Our target was a DUF7739 domain-containing protein from Streptomyces.

Target sequence: MTTGIRISHSTGQTRSALTISNLGQQLAHVLPARDWRKIQHLFGGRFADIAHIPSREAGKIADILCKAAGDRRMPSEWADLARLFADAGHRAARSGQTWTWE

Starting minibinder: MSEEERERRNEARLEASLDRAYDEFKREINRLFGLGEMSIDVNDRLVAEFERKVRRALRAYEEASQ

Structure prediction before any mutation:
């Protein structure tokens, strides 16, 4: 069973856990392994769980997403999606609020 | 045959159906990424197709469990 995931501190658009998993596939392709290991749990597949990310961690994850989005190997539409997620994570970090994927 | 045995078979059948649908989905995703043909619109269509297969499998499971 798949679920729609809403990323907090974003425009409120719901995205399928499968779309998020496919984004994760592109992230894994372009990120150093050490960076991917830090975030891979958020991109876990067809049965993604709710995530509650402390604000400081949200900033670190958003930085990693921006790094991937800047890689030339990343298809442009998928890089744009990564930046949209990163912007939300940065907003959570700046506001001192928990970043949620639910 | 017991009802417990029938339910275990129904659950196994559901799991197998979901695993097949997911494997097919990922194979197509991988193929299209490799060809440079994986847009967000194509992703959305493939996700919707997978979700329809899941709904069919769940309906079949519910009917078999009545």
């Amino acid at each position: 069973m798949t679920t729609g995931i809403r990323i907090s501190h974003s425009t409120g658009q719901t995205r399928s856990a499968l779309t998020i998993s496919n984004l994760g596939q592109q992230l894994a392709h372009v990120l150093p392994a050490r960076d991917w290991r830090k975030i891979q749990h958020l991109f876990g597949g067809r049965f993604a769980d709710i995530a509650h990310i402390p604000s400081r961690e949200a900033g670190k994850i958003a930085d990693i997403l921006c790094k991937a989005a800047g890689d030339r190997r990343m298809p442009s539409e998928w890089a744009d999606l990564a930046r949209l997620f990163a912007d939300a994570g940065h907003r959570a970090a700046r506001s001192g609020q928990t970043w949620t994927w639910e | 045959m017991s009802e417990e045995e029938r339910e275990r078979r129904n659950e196994a059948r559901l799991e197998a159906s979901l695993d097949r649908a997911y494997d097919e989905f990922k194979r197509e995703i991988n193929r299209l990424f490799g060809l440079g043909e994986m847009s967000i619109d194509v992703n959305d269509r493939l996700v919707a197709e997978f979700e329809r297969k899941v709904r069919r499998a769940l309906r079949a499971y519910e009917e078999a469990s009545q």

Every structure and every verdict on binding here was predicted from a modelled interface, not measured.

The first mutant carried Phe33Thr in the binder's first helix, where the phenylalanine had rested against target Gln26 and Trp78. The verdict on Phe33Thr: probable impairment, and a large one. No reliable bound arrangement emerged, perhaps because threonine was too small to replace the ring. The starting design remained our reference.

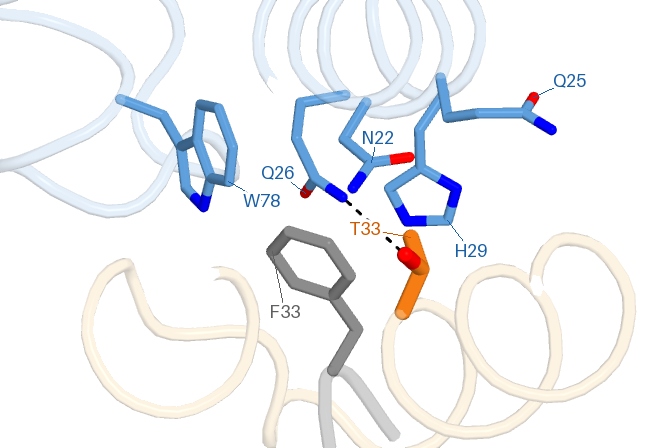
Phe33Thr, with the old side chain in gray, the new in orange, and target residues including Gln26 and Trp78 in blue. Each close-up shows one of several predicted models, with close polar atoms joined by dashes; the text goes by what most predictions agree on, which may be fewer bonds.

Next came Lys26His, Ile29Tyr and Ile40Arg together. Lys26 had hydrogen-bonded to target Asn22 and Gln25, Ile29 had touched Asn22, and Ile40, in the second helix, had lain against target Glu77 and Trp78. Under these substitutions, predicted binding was far worse. The complex could not be modelled with confidence, and no single substitution could be blamed.

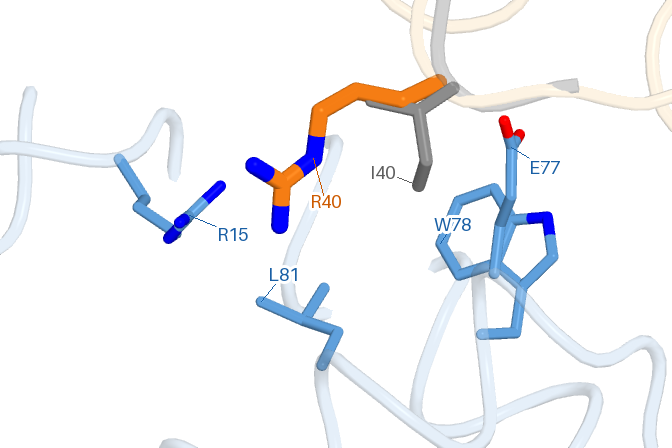
Ile40Arg, laid onto the earlier design's pose, near target Glu77, Trp78 and Leu81.

Asn30Thr replaced a first-helix amide that had hydrogen-bonded to target Gln25. In summary, it was a predicted setback. The binder's placement became uncertain, though threonine may simply have lacked the reach for that bond.

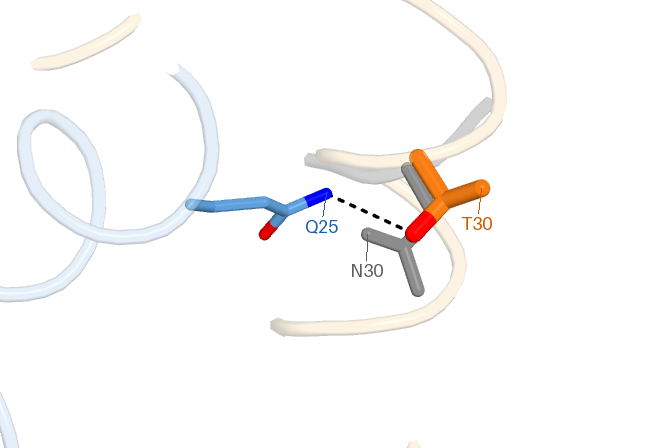
Asn30Thr beside target Gln25.

Ile40Leu reshaped the side chain lying against target Glu77 and Trp78, at a position with a backbone hydrogen bond to Glu77. The change was predicted to help binding, and this mutant became the reference. The contacts stayed the same and so did not explain the gain, although moving the branch away from the backbone may have suited the helix.

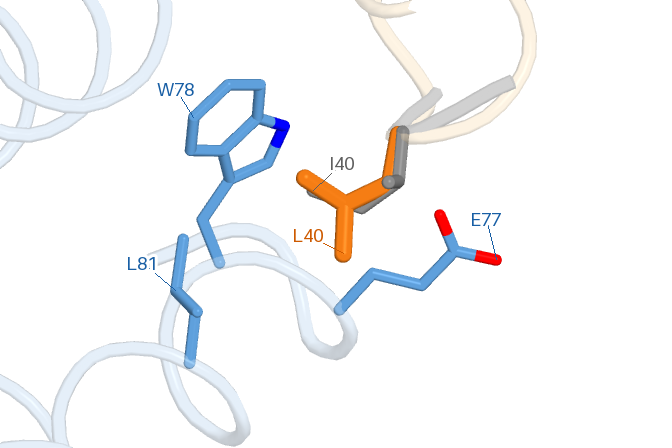
Ile40Leu with target Glu77, Trp78 and Leu81.

The next mutant combined Met38Ile in the loop with Asp41Lys and Asn43Gln in the second helix. Met38 had met target Trp78 through packing and a backbone hydrogen bond, Asp41 had grazed Glu77, and Asn43 had hydrogen-bonded to target Thr19 and Asn22 while touching Trp78. With all three applied, binding was presumably much reduced. No dependable structure resulted, and their effects could not be separated.

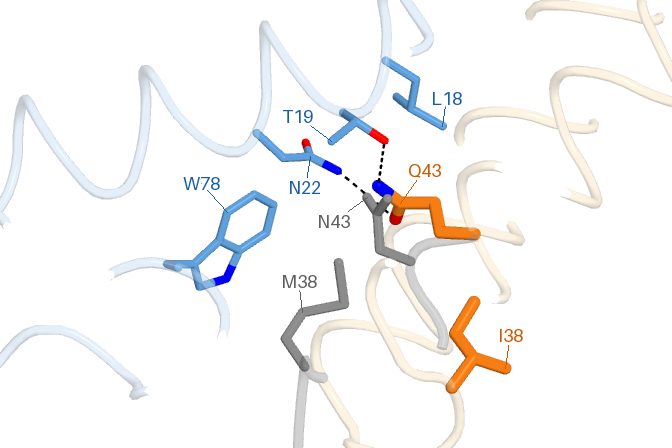
Asn43Gln and Met38Ile near target Thr19, Asn22 and Trp78.

Phe33Arg put a long, charged side chain where the ring had met target Gln26 and Trp78. On this target, that meant probable severe impairment. The binder found no convincing placement. Since threonine had also fared badly, the site seemed to favor a broad, nonpolar face.

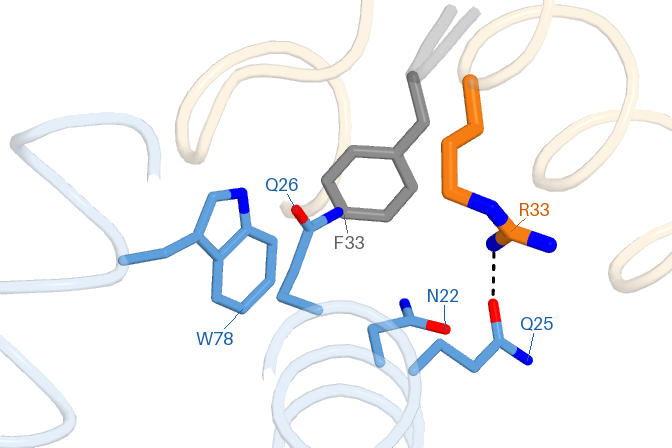
Phe33Arg with target Asn22, Gln25, Gln26 and Trp78.

Ile29Asn made a first-helix residue that had leaned on target Asn22 smaller and polar. Under Ile29Asn, modelled binding was better, and the substitution was kept. The new amide hydrogen-bonded to Asn22, although binder Asn30 lost its bond to target Gln25 and Val47 lost contact with target Leu18. Either the new bond or the reduced bulk could have helped.

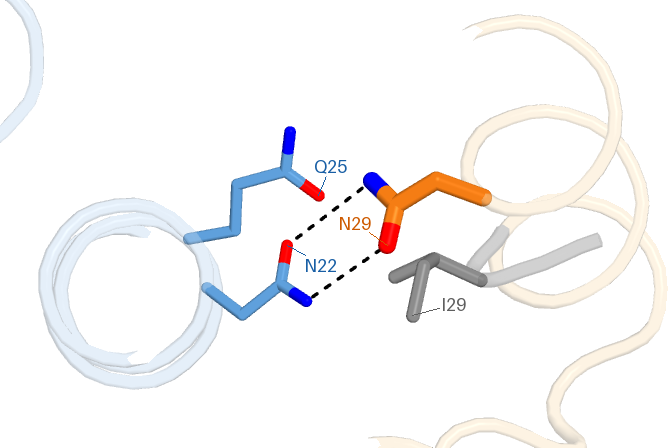
Ile29Asn beside target Asn22 and Gln25.

Then came Tyr22Leu, Asn29Leu and Leu40Tyr. Tyr22, in the first helix, had only brushed target Leu18, while Asn29 had bonded to target Asn22 and Leu40 had sat against Glu77 and Trp78. The summary for this trio was a major predicted setback, with no trustworthy pose. Tyrosine might have crowded position 40, but it was not tested alone.

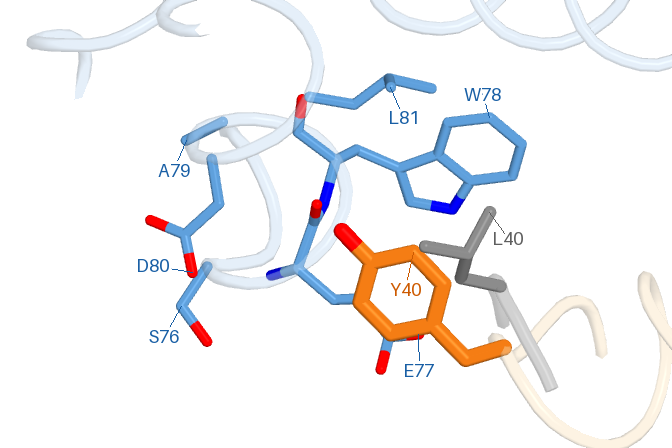
Leu40Tyr, overlaid on the earlier design's pose, near target Glu77, Trp78 and Leu81.

Asn29His exchanged the amide bonded to target Asn22 for a ring. The change was expected to hurt binding badly. Yet the histidine both touched and hydrogen-bonded to target Asn22 and Gln25, while binder Phe33 shifted from target Asn22 to target His29. Extra bulk may have disturbed its neighbors more than the added contacts could repay.

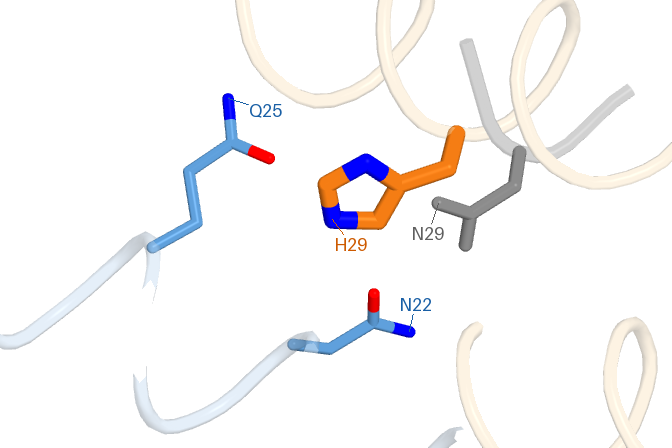
Asn29His with target Asn22 and Gln25.

Asn43Leu removed an amide that had hydrogen-bonded to target Thr19 and Asn22 and nestled against Thr19 and Trp78. With it applied, binding was presumably greatly reduced. Leucine still touched Thr19 and Asn22, and some contacts appeared elsewhere, but both hydrogen bonds were gone. Covering those polar groups without offering them partners was probably costly.

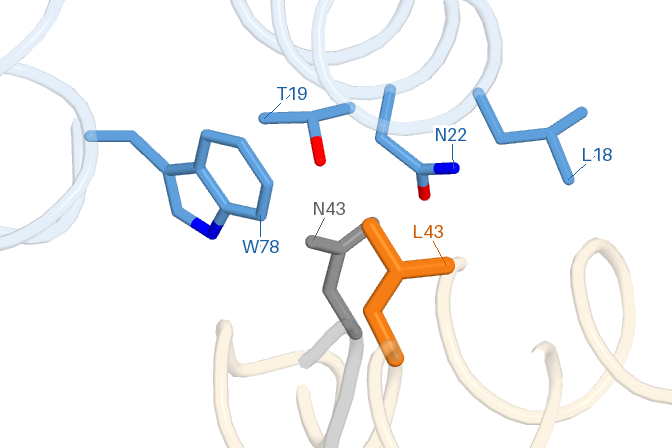
Asn43Leu among target Leu18, Thr19, Asn22 and Trp78.

Leu40Arg introduced a positive charge where leucine had lain against target Glu77 and Trp78. The result: probable impairment, by a wide margin. Despite the nearby glutamate, no credible complex formed, suggesting that compact nonpolar packing mattered more here than opposite charges.

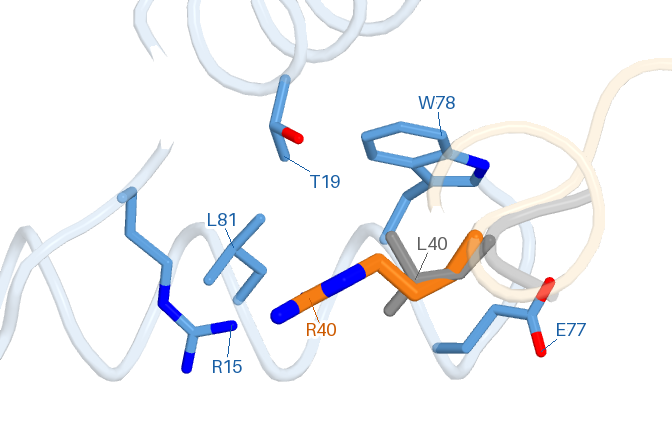
Leu40Arg, placed on the earlier design's pose, near target Arg15, Glu77 and Trp78.

Another mutant joined Phe25Thr, Asn29Ile and Met38Leu. Phe25, in the first helix, had contacted target Leu18, Asn29 had bonded to target Asn22, and Met38 had made a backbone hydrogen bond to Trp78. Under this combination, computed binding was better, and all three entered the reference. Thr25 scarcely reached target Leu18, but Ile29 touched both it and Asn22, and Leu38 added packing against Trp78 to the backbone bond. Elsewhere, binder Glu15 gained a salt bridge to target Arg46, binder Leu18 met Phe47, and Lys26 bonded to Asn22. The helix may have settled more favorably, though no one substitution could take the credit.

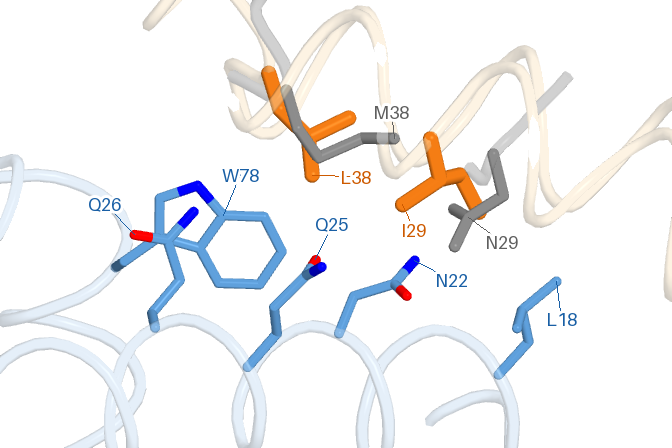
Met38Leu and Asn29Ile with target Leu18, Asn22 and Trp78.

Ile29Ala cut the side chain touching target Leu18 and Asn22 down to a methyl group. In sum, it was a predicted improvement, and it was carried forward. Alanine hardly reached Asn22, but binder Tyr22 now packed against target Ala17 and Leu18. The binder's own Leu18 traded target Met1 and Phe47 for Arg46, and Leu38 lost its packing against Trp78. A small, helix-friendly residue probably let its neighbors fit better, consistent with asparagine outranking both isoleucine and histidine in single substitutions.

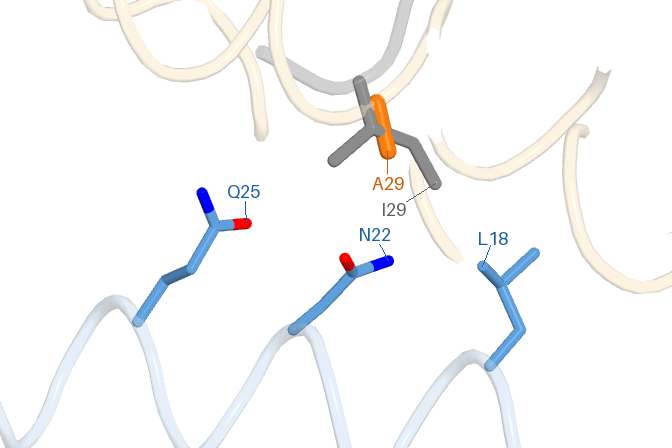
Ile29Ala near target Leu18, Asn22 and Gln25.

Glu51Phe replaced a second-helix glutamate that had formed a salt bridge with target Arg6. This change was predicted to hurt binding considerably. The ring lay against target Thr3 and Ser16, but the bridge was gone, Lys26 no longer packed against target Ser21, and Phe50 left target Leu18. New packing apparently could not replace the charge pair.

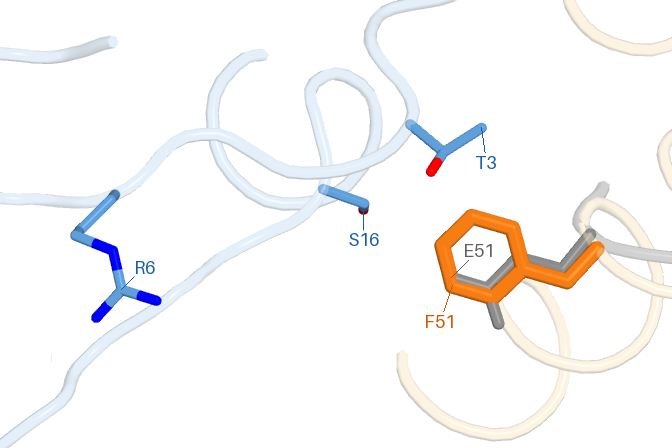
Glu51Phe with target Thr3, Arg6 and Ser16.

Leu58Thr sat late in the second helix, where leucine had just skimmed target Thr2. With it applied, binding was presumably about maintained, and the reference kept leucine. Threonine made no lasting contact, so this position seemed peripheral.

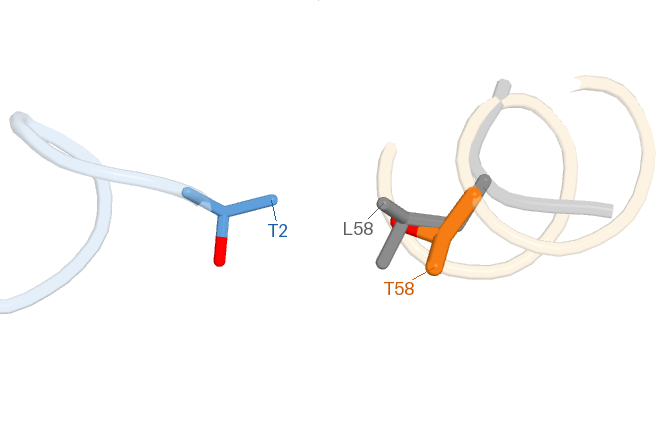
Leu58Thr and target Thr2.

Asp19Gln, Tyr22Leu and Asn30Gln all lay in the first helix. Asp19 had formed a salt bridge with target Arg46 and touched Phe47. Tyr22 had contacted target Ala17, Leu18, Arg46 and Phe47 and hydrogen-bonded to the Arg46 backbone, while Asn30 had bonded to target Gln25. The verdict: probable heavy impairment. Both glutamines made only glancing contact, and Leu22 touched target Leu18, Gly45 and Phe47 without the hydrogen bond. Binder Glu15 also lost its bridge, so a weakened hold on Arg46 was a plausible shared cause.

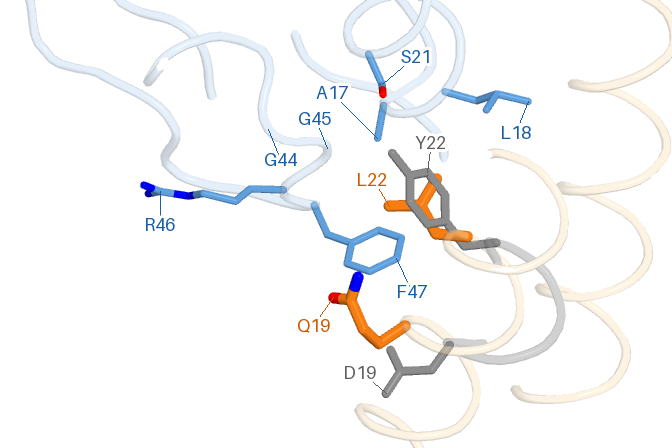
Tyr22Leu and Asp19Gln near target Leu18, Gly45, Arg46 and Phe47.

Phe50Ile removed a second-helix ring that had rested on target Ile5 and Leu18. Under Phe50Ile, predicted binding was much worse. Isoleucine held no steady contact, the binder shifted, and Glu15 and Tyr22 lost their polar links to target Arg46. The ring's reach seemed to help position the whole binder.

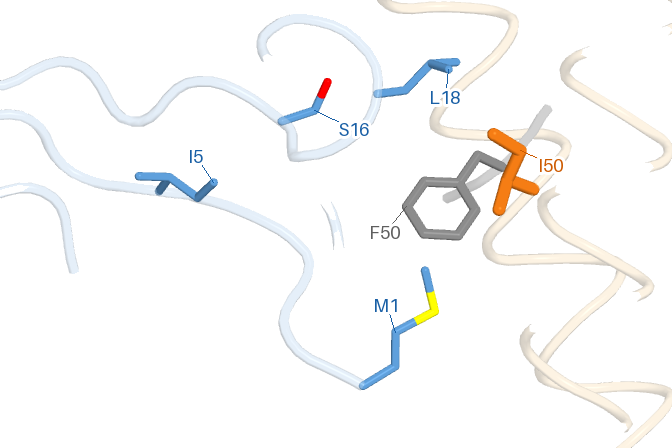
Phe50Ile with target Met1, Ile5, Ser16 and Leu18.

Leu46Trp enlarged a second-helix residue that had only grazed target Leu18. The summary here was a predicted setback. Tryptophan made similarly faint contact, and binder Tyr22 gained a hydrogen bond to target Ser21, so the contacts left the decline unexplained.

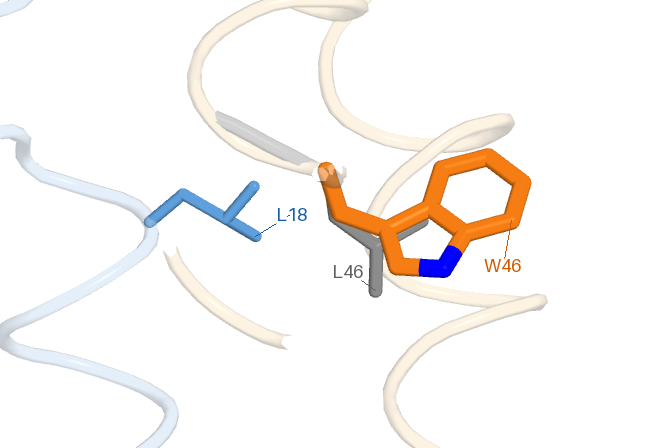
Leu46Trp beside target Leu18.

Val47Trp placed a large ring in the second helix, where valine had fitted against target Ser16 and Leu18. The change was expected to hurt binding sharply. Tryptophan kept those contacts and reached target Thr3, but binder Tyr22 lost target Ala17 and Leu18, and Glu15 lost its bridge to Arg46. The bulk may have pried that part of the interface apart.

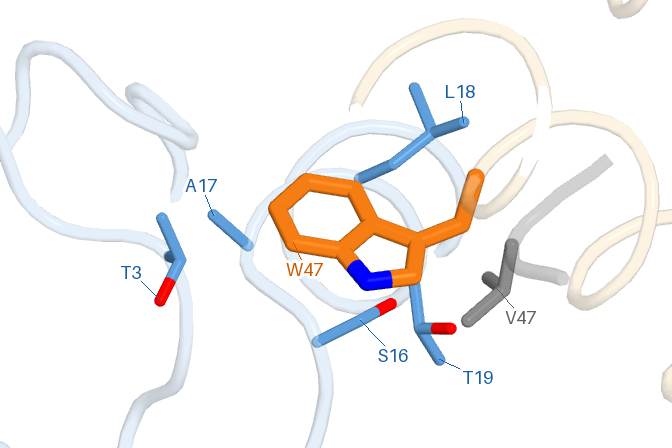
Val47Trp among target Thr3, Ser16 and Leu18.

The best design overall was therefore the reference established by Ile29Ala. It differed from the start by Phe25Thr, Ile29Ala, Met38Leu and Ile40Leu, and it was predicted to bind far better, with a confidently modelled interface.

Its sequence: MSEEERERRNEARLEASLDRAYDETKREANRLFGLGELSLDVNDRLVAEFERKVRRALRAYEEASQ

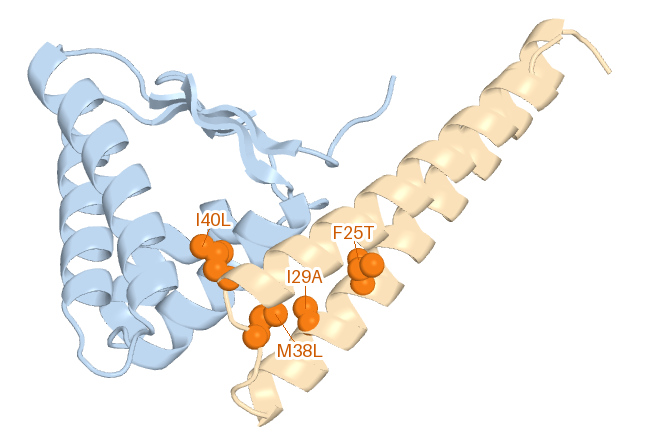
The whole final complex, with the target in pale blue, the binder in pale orange, and side chains that differ from the start as orange spheres.

So what did this target want? The predictions favored aromatic rings at binder position 33, against target Gln25, Gln26 and His29, and at 50, against target Ile5 and Leu18. They favored leucine at 40, beside target Glu77 and Trp78, and a compact valine at 47. Among polar residues, they preferred Asn43 for target Thr19 and Asn22, Asn30 for Gln25, and Glu51 for Arg6. The best model also held target Arg46 with binder Glu15, Asp19 and Tyr22, and drew hydrogen bonds from Lys26 and the Leu38 backbone, though none of these positions was tested alone.

At binder position 29, the predictions favored a small side chain, while position 58 seemed to matter little. They argued against added bulk at 29, 46 and 47, against arginine at 33 or 40, and against trading the polar partners at 43 and 51 for nonpolar contact.